# Mutations in a minibinder against a peptidase M15C domain

The target is a Peptidase M15C domain-containing protein.

Target sequence: MRVPDEKIAALLKGEQLVPPLPLPPEVFATREVEQVRPALKDASRDWNLLDTDFRTRLLLVYKIMREQHGYEMALLEGYRSPERQNRLAQMGSNVTNAAAFQSYHQYGLAADNAFLRDGKLVISEKDPWAMRGYQLYGQVAEEVGLTWGGRWKMMDLGHVEYHKPGFKLGRSSAR

Starting minibinder sequence: PSKAERLKILAEMLGFYAWLIAMLEAYRAELRQKLEEEGPDPEVEALLAQAEEKIGIFRDLYEAIKKEYEEIARQ

The two are predicted to dock like this:
Amino acid sequence: MRVPDEKIAALLKGEQLVPPLPLPPEVFATREVEQVRPALKDASRDWNLLDTDFRTRLLLVYKIMREQHGYEMALLEGYRSPERQNRLAQMGSNVTNAAAFQSYHQYGLAADNAFLRDGKLVISEKDPWAMRGYQLYGQVAEEVGLTWGGRWKMMDLGHVEYHKPGFKLGRSSAR
Amino acid sequence: PSKAERLKILAEMLGFYAWLIAMLEAYRAELRQKLEEEGPDPEVEALLAQAEEKIGIFRDLYEAIKKEYEEIARQ
């Protein structure tokens, strides 16, 4: 169920939400990260390429996760170009099974997120601390009107997207 | 955090892992049926392998959390 816009507006009253400072590129290029998210080092983490409404909701998720749950979050990937989408599709369905223009990422309406602990990226599903983070993150994301990938058959715990009213993705998006 | 709060968090995590495992097991059954009905498909086989790996990981985590819960509950 989508959270009503008036509730979102009330949560945002008097707030200025600012993106986190960029992390050094090396954070996204470790062997551990490559094993979990192939080719993440080349991903866009530019908050200015996200849809404005989505960006606001995602920043609210970051604020709630930090202030209420003690989890500092990091953006792994936001906008994804058609060229990058096709490259990932060529790497196999365990990376992505969507072609160009078949992903909310390509419209700035999706983002993949993870956590920071002591300045280091923590994205492993083998880490109980991170898994608790994802449980809370999924709940918070849904409270602010985002769709969380953790409920999907192809389970994507770090993924959120905004199903903007009136916007429709192509028919071939598997979920 | 208090003993009661620690146990509540662990119980919530156990429920979360149980839910994730059940969902993955249902998906695995769908993928196995697809291979049986439609024959070999490398993309379906890759998804099946991924689902099996996650099920194993989450079952291990579930058991570790359950052991921690039982240890704390006995204190």

All structures and binding outcomes described here are computed, and none is measured.

## The first helix, facing target Arg132 and Arg151

The first variant carries Glu12→Gln in the binder's first helix. In the starting design, our initial incumbent, Glu12 forms a salt bridge with target Arg132 and a backbone hydrogen bond to target Gln135. Swapped into the incumbent, the mutation is predicted to impair binding severely. The variant cannot be placed on the target with confidence. Glutamine keeps roughly the shape of glutamate without its charge, so the lost salt bridge is the likely cause.

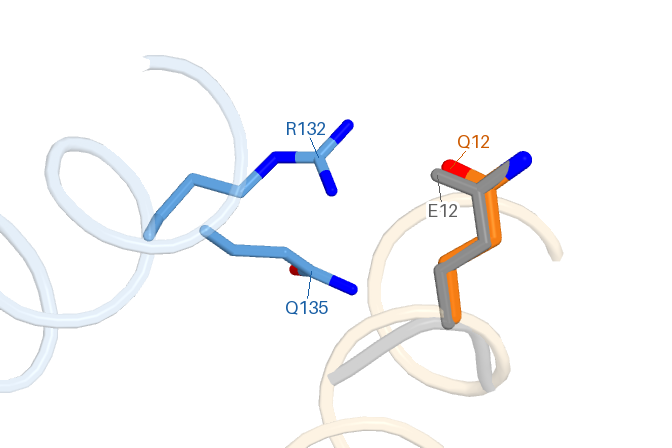
Glu12→Gln laid onto the earlier design's pose beside target Arg132 and Gln135, with the old side chain gray, the new one orange and target residues blue. Here and below, any dashes link polar atoms that lie close in one sampled model; some don't hold up in repeat predictions, and the text doesn't count them.

Two turns along the helix, Trp19→Gln replaces an indole that lies against target Trp148 and Arg151. Predicted affinity improves, and this variant becomes the incumbent. Gln19 only grazes Arg151, so the contacts do not explain the gain.

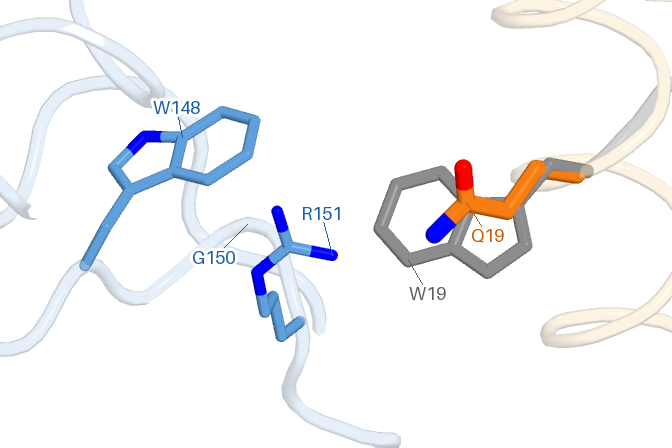
Trp19→Gln beside target Trp148, Gly150 and Arg151.

On that background, Glu12→Ile puts a branched hydrocarbon in place of the acid that engages target Arg132 and Gln135. The calculations predict much weaker binding. No reliable pose emerges, but isoleucine cannot pair with arginine's charge, which again suggests that the salt bridge matters.

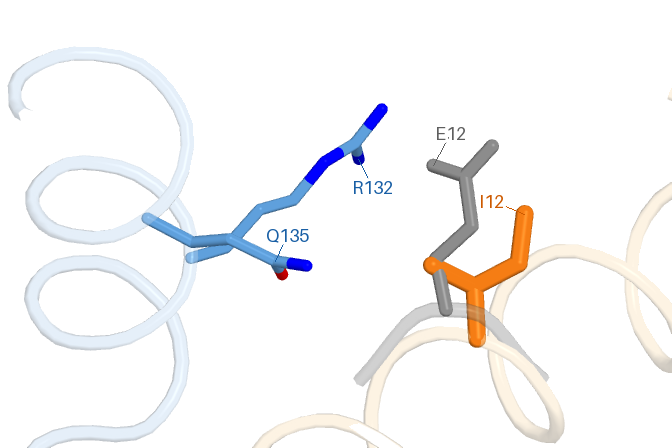
Glu12→Ile with target Arg132 and Gln135.

Met23→Trp enlarges a binder side chain that rests on target Arg151. Introduced into the incumbent, it is expected to impair binding badly. The bound arrangement is uncertain; plausibly a rigid indole cannot fit where the slender methionine does.

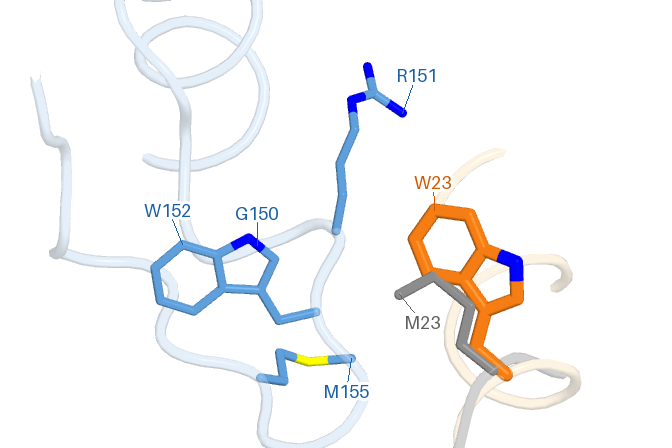
Met23→Trp laid onto the earlier design's pose, near target Gly150, Arg151, Trp152 and Met155.

## Along the target loop from Lys153 to Met155

Binder Leu20 sits against target Met155, and Leu20→Phe makes that side chain aromatic. Predicted affinity falls sharply. There is no trustworthy pose to inspect, though the ring may simply be too broad for the space leucine occupies.

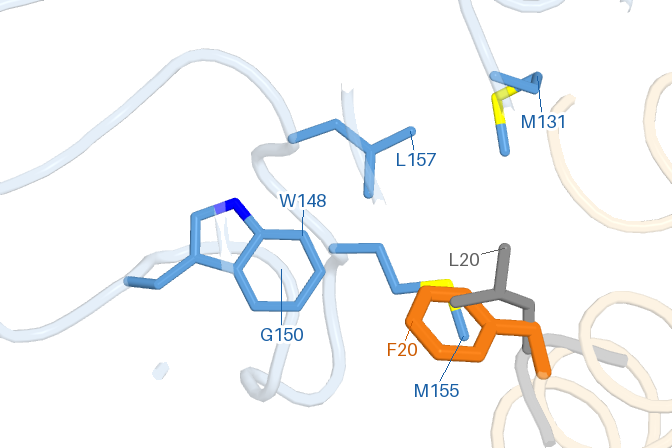
Leu20→Phe among target Met131, Trp148, Gly150, Met155 and Leu157.

Leu20→Met gives the same contact with target Met155 a flexible, unbranched side chain. The mutation is computed to weaken binding greatly, so Leu20 stays. Met20 still touches Met155, which shows that merely keeping the contact is not enough. Taken with phenylalanine, this suggests that the site needs leucine's compact, branched shape as well as its hydrophobicity.

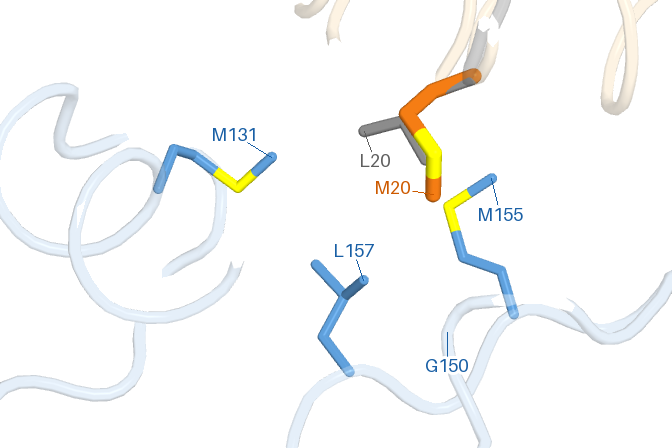
Leu20→Met among target Met131, Gly150, Met155 and Leu157.

Further down the first helix, Glu30→Val removes an acid that lies along target Lys153 and forms a salt bridge with it. Placed in the incumbent, valine is predicted to impair binding heavily. The complex is not modelled with confidence, but a short, neutral side chain has no way to keep that ion pair, which may secure this end of the helix.

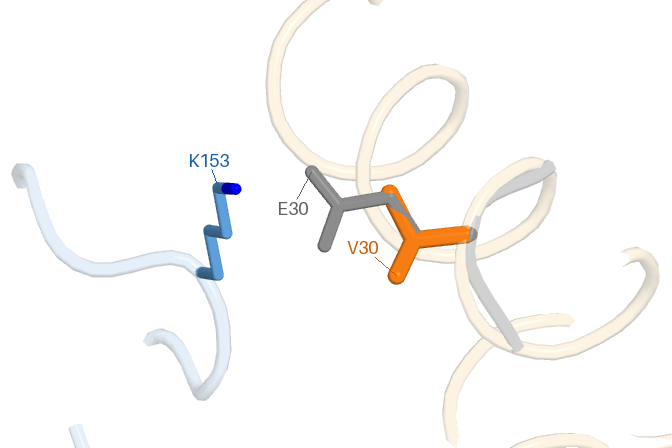
Glu30→Val laid onto the earlier design's pose, beside target Lys153.

## The flanking target lysines, Lys126 and Lys153

On the binder's second helix, Ile57 leans on target Lys126, and Ile57→Glu offers that loop residue an opposite charge. Modelled affinity drops steeply. Glu57 does form a salt bridge with Lys126, but this apparently fails to replace the nonpolar packing. Lysine has a long hydrocarbon stem, and covering it can be worth more than an ion pair that must compete with water.

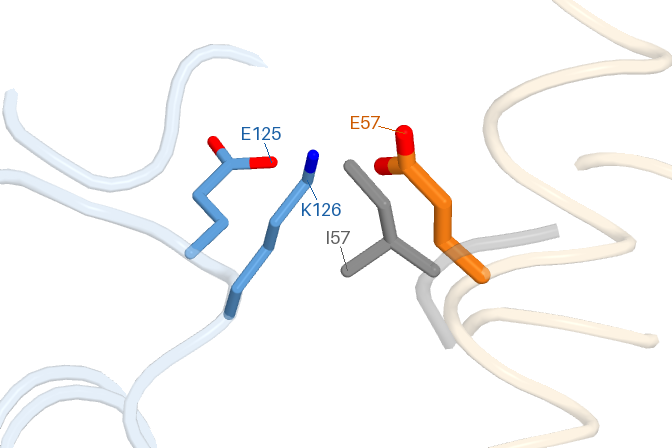
Ile57→Glu beside target Glu125 and Lys126.

Ile57→Gln exchanges the same packing against target Lys126 for a neutral amide. The calculations predict far weaker binding, and Ile57 is retained. This variant has no dependable pose. Since charged and neutral polar replacements both fare poorly, the loss of isoleucine's hydrophobic surface is the likeliest common cause.

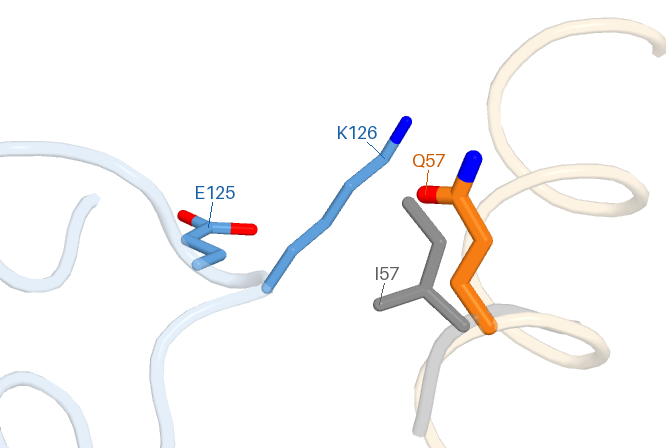
Ile57→Gln laid onto the earlier design's pose, beside target Glu125 and Lys126.

Back on the first helix, Glu30→Pro replaces the salt-bridge partner of target Lys153. Built into the incumbent, it is expected to impair binding severely. Pro30 makes no lasting contact with the target. Proline may also distort the helix, but the missing charge would account for both this result and the valine one.

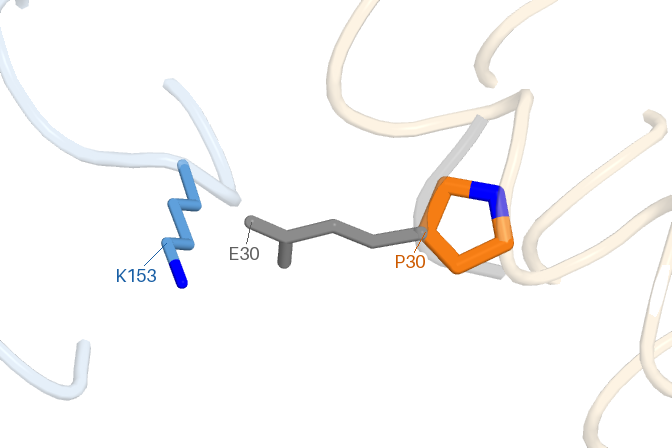
Glu30→Pro beside target Lys153.

## The middle of the first helix

Tyr17→Arg substitutes a cation for the binder ring that covers target Met131. Predicted affinity is far lower, and Tyr17 stays. The variant's placement is unresolved. Arginine is probably a poorer partner for methionine than an aromatic face is, and it would bring positive charge near target Arg132.

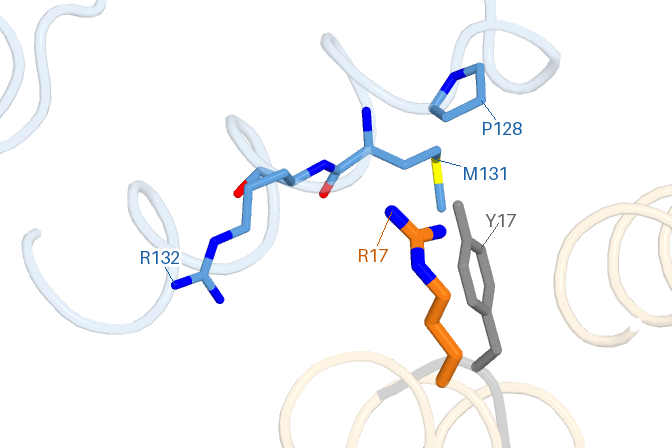
Tyr17→Arg laid onto the earlier design's pose, near target Pro128, Met131 and Arg132.

Met23→Lys keeps a long, flexible chain where methionine meets target Arg151, but ends it with an amine. The mutation is computed to strengthen binding and is carried forward alongside Gln19. Lys23 hydrogen-bonds to the backbone of Arg151 and lies against target Lys153, while binder Gln50 and Lys54 gain packing on target Met154. A lysine might look out of place among basic residues, but its polar partner here is the main chain. That bond, perhaps with better seating of the second helix, probably underlies the gain.

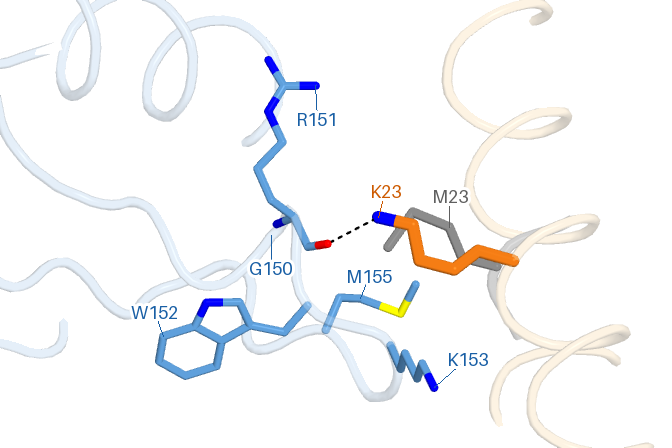
Met23→Lys among target Gly150, Arg151, Trp152, Lys153 and Met155.

## The binder's turn and the patch at target Trp148

Val44→Pro alters a residue near the start of the binder's second helix that has no persistent contact with the target. Swapped into the incumbent, it is predicted to boost binding, and it is kept. Pro44 makes no steady contact either, so the interface offers no explanation. Proline is often comfortable in the first turn of a helix and might help set the binder's shape.

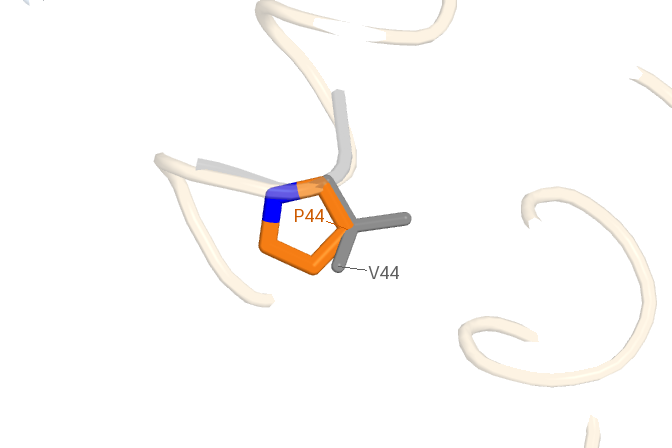
Val44→Pro, with no target residue close enough to be drawn.

With Lys23 and Pro44 in place, binder Gln19 has no stable target contact, and Gln19→Trp restores the starting residue. Predicted affinity rises, making this variant the incumbent. Trp19 again lies against target Trp148 and Arg151. Binder Lys23 shifts its packing from target Lys153 to Met155, and binder Leu24 picks up target Met154.

The opposite mutation is favored in the starting design, so tryptophan is not simply the better residue. Its value seems to depend on the background. Lys23, one helical turn away, is the more obvious influence, although no variant separates its part in this reversal from that of Pro44.

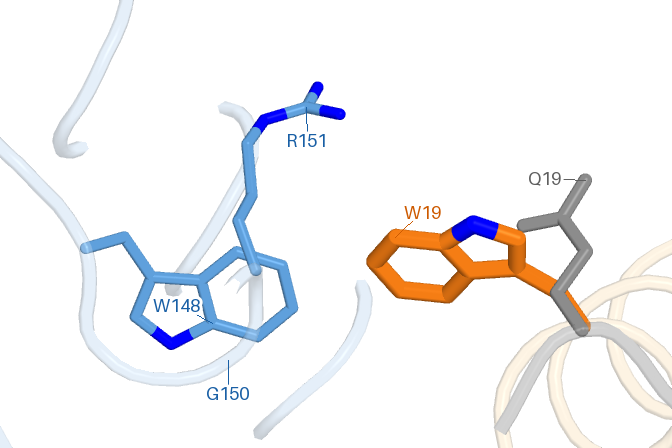
Gln19→Trp beside target Trp148, Gly150 and Arg151.

Glu36→Ala trims an acid near the end of the binder's first helix that does not steadily touch the target. The calculations predict essentially unchanged binding, and the incumbent keeps Glu36. Ala36 likewise finds no regular partner, consistent with a position outside the interface that accepts either helix-friendly residue.

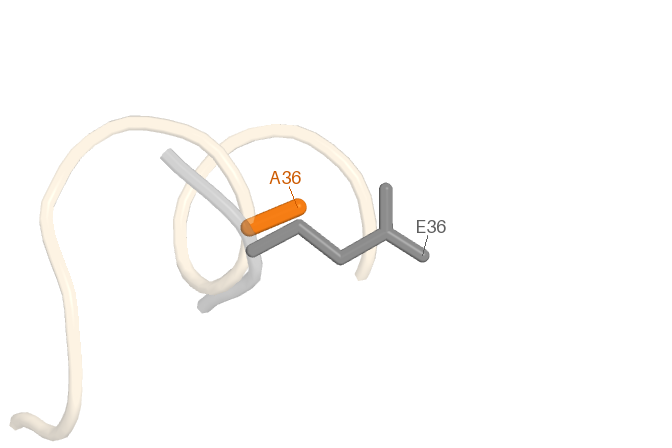
Glu36→Ala, with no target residue near enough to be shown.

## Polar contacts at target Arg132 and Arg151

Glu12→Thr puts a small hydroxyl-bearing residue where the binder has its salt bridge to target Arg132 and its backbone hydrogen bond to target Gln135. Modelled affinity is much worse. Thr12 holds no consistent contact with the target. Like glutamine and isoleucine it is neutral, which strengthens the case that charge is what counts here.

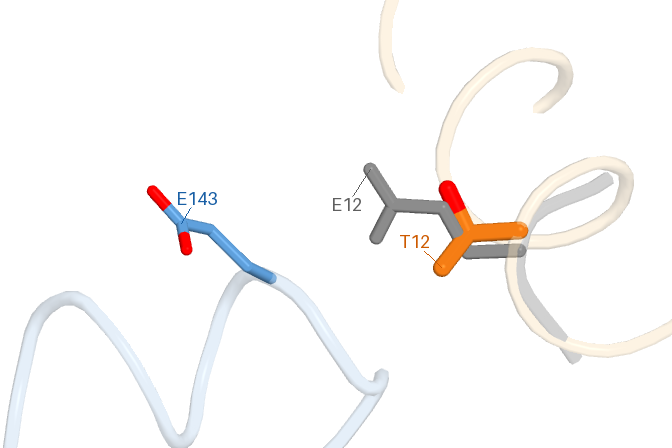
Glu12→Thr with the old binder laid onto the new pose and target Glu143 drawn.

Glu12→Asp shortens that same partner of target Arg132 and Gln135 by one methylene. Put into the incumbent, it is predicted to leave binding about the same, so Glu12 remains. Asp12 preserves the salt bridge and the backbone hydrogen bond, although binder Leu24 loses its contact with target Met154. Set against the neutral replacements, this implies that the carboxylate matters much more than the length of its tether.

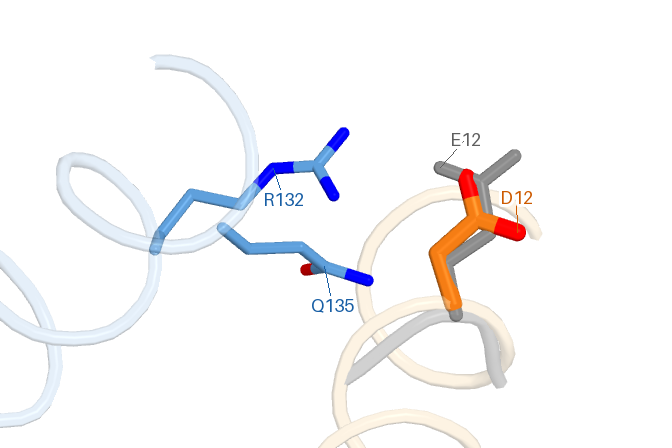
Glu12→Asp beside target Arg132 and Gln135.

Lys23→Ser cuts back a binder side chain that now hydrogen-bonds to the backbone of target Gly150 and Arg151 and rests on target Met155. The mutation is computed to weaken binding, and Lys23 stays. Ser23 only brushes Met155, and the backbone bonds are gone. Serine can donate a hydrogen bond, but it is presumably too short to deliver one here.

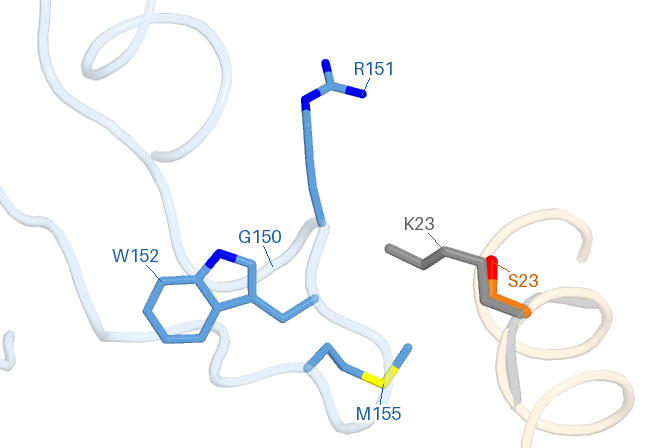
Lys23→Ser among target Gly150, Arg151, Trp152 and Met155.

## The whole interface

The best design overall carries Met23→Lys and Val44→Pro, with position 19 back at its original tryptophan. It is predicted to bind far better than the starting design, and its interface is modelled with confidence.

Final minibinder sequence: PSKAERLKILAEMLGFYAWLIAKLEAYRAELRQKLEEEGPDPEPEALLAQAEEKIGIFRDLYEAIKKEYEEIARQ

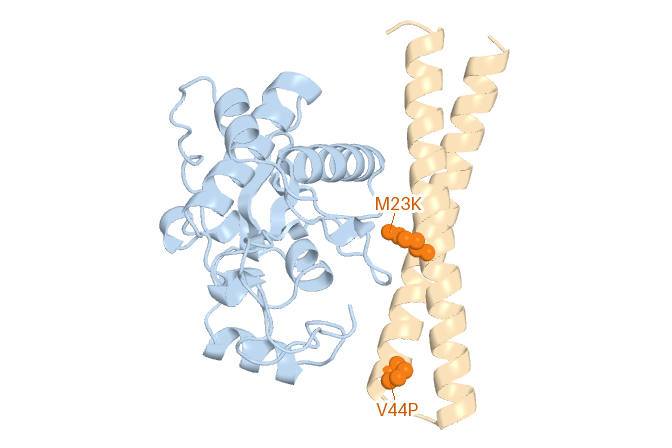
The whole final complex, with the target pale blue, the binder pale orange and the side chains that differ from the start as orange spheres.

The predictions favor a binder whose first helix presents a hydrophobic face with an acid toward each end. Position 12 needs a carboxylate for target Arg132, from either glutamate or aspartate, and position 30 favors glutamate for target Lys153. Between them, the preferred residues are tyrosine at 17 against target Met131, leucine at 20 against target Met155, and lysine at 23, long and slim enough to reach the backbone of target Gly150 and Arg151. Tryptophan at 19 is favored over glutamine once Lys23 and Pro44 are present. On the second helix, position 57 favors nonpolar isoleucine against target Lys126, while Pro44 appears to help indirectly.

Binder Ile9, Met13, Phe16, Leu24, Tyr27, Gln50, Phe58 and Leu61 complete the modelled packing, and Lys54 pairs with target Glu125, but no variant tests these positions. The predictions argue against neutralizing either interface acid, reshaping Leu20, putting arginine at 17, or placing a bulky or very short side chain at 23. They also disfavor a polar residue at 57, even one that makes a new salt bridge.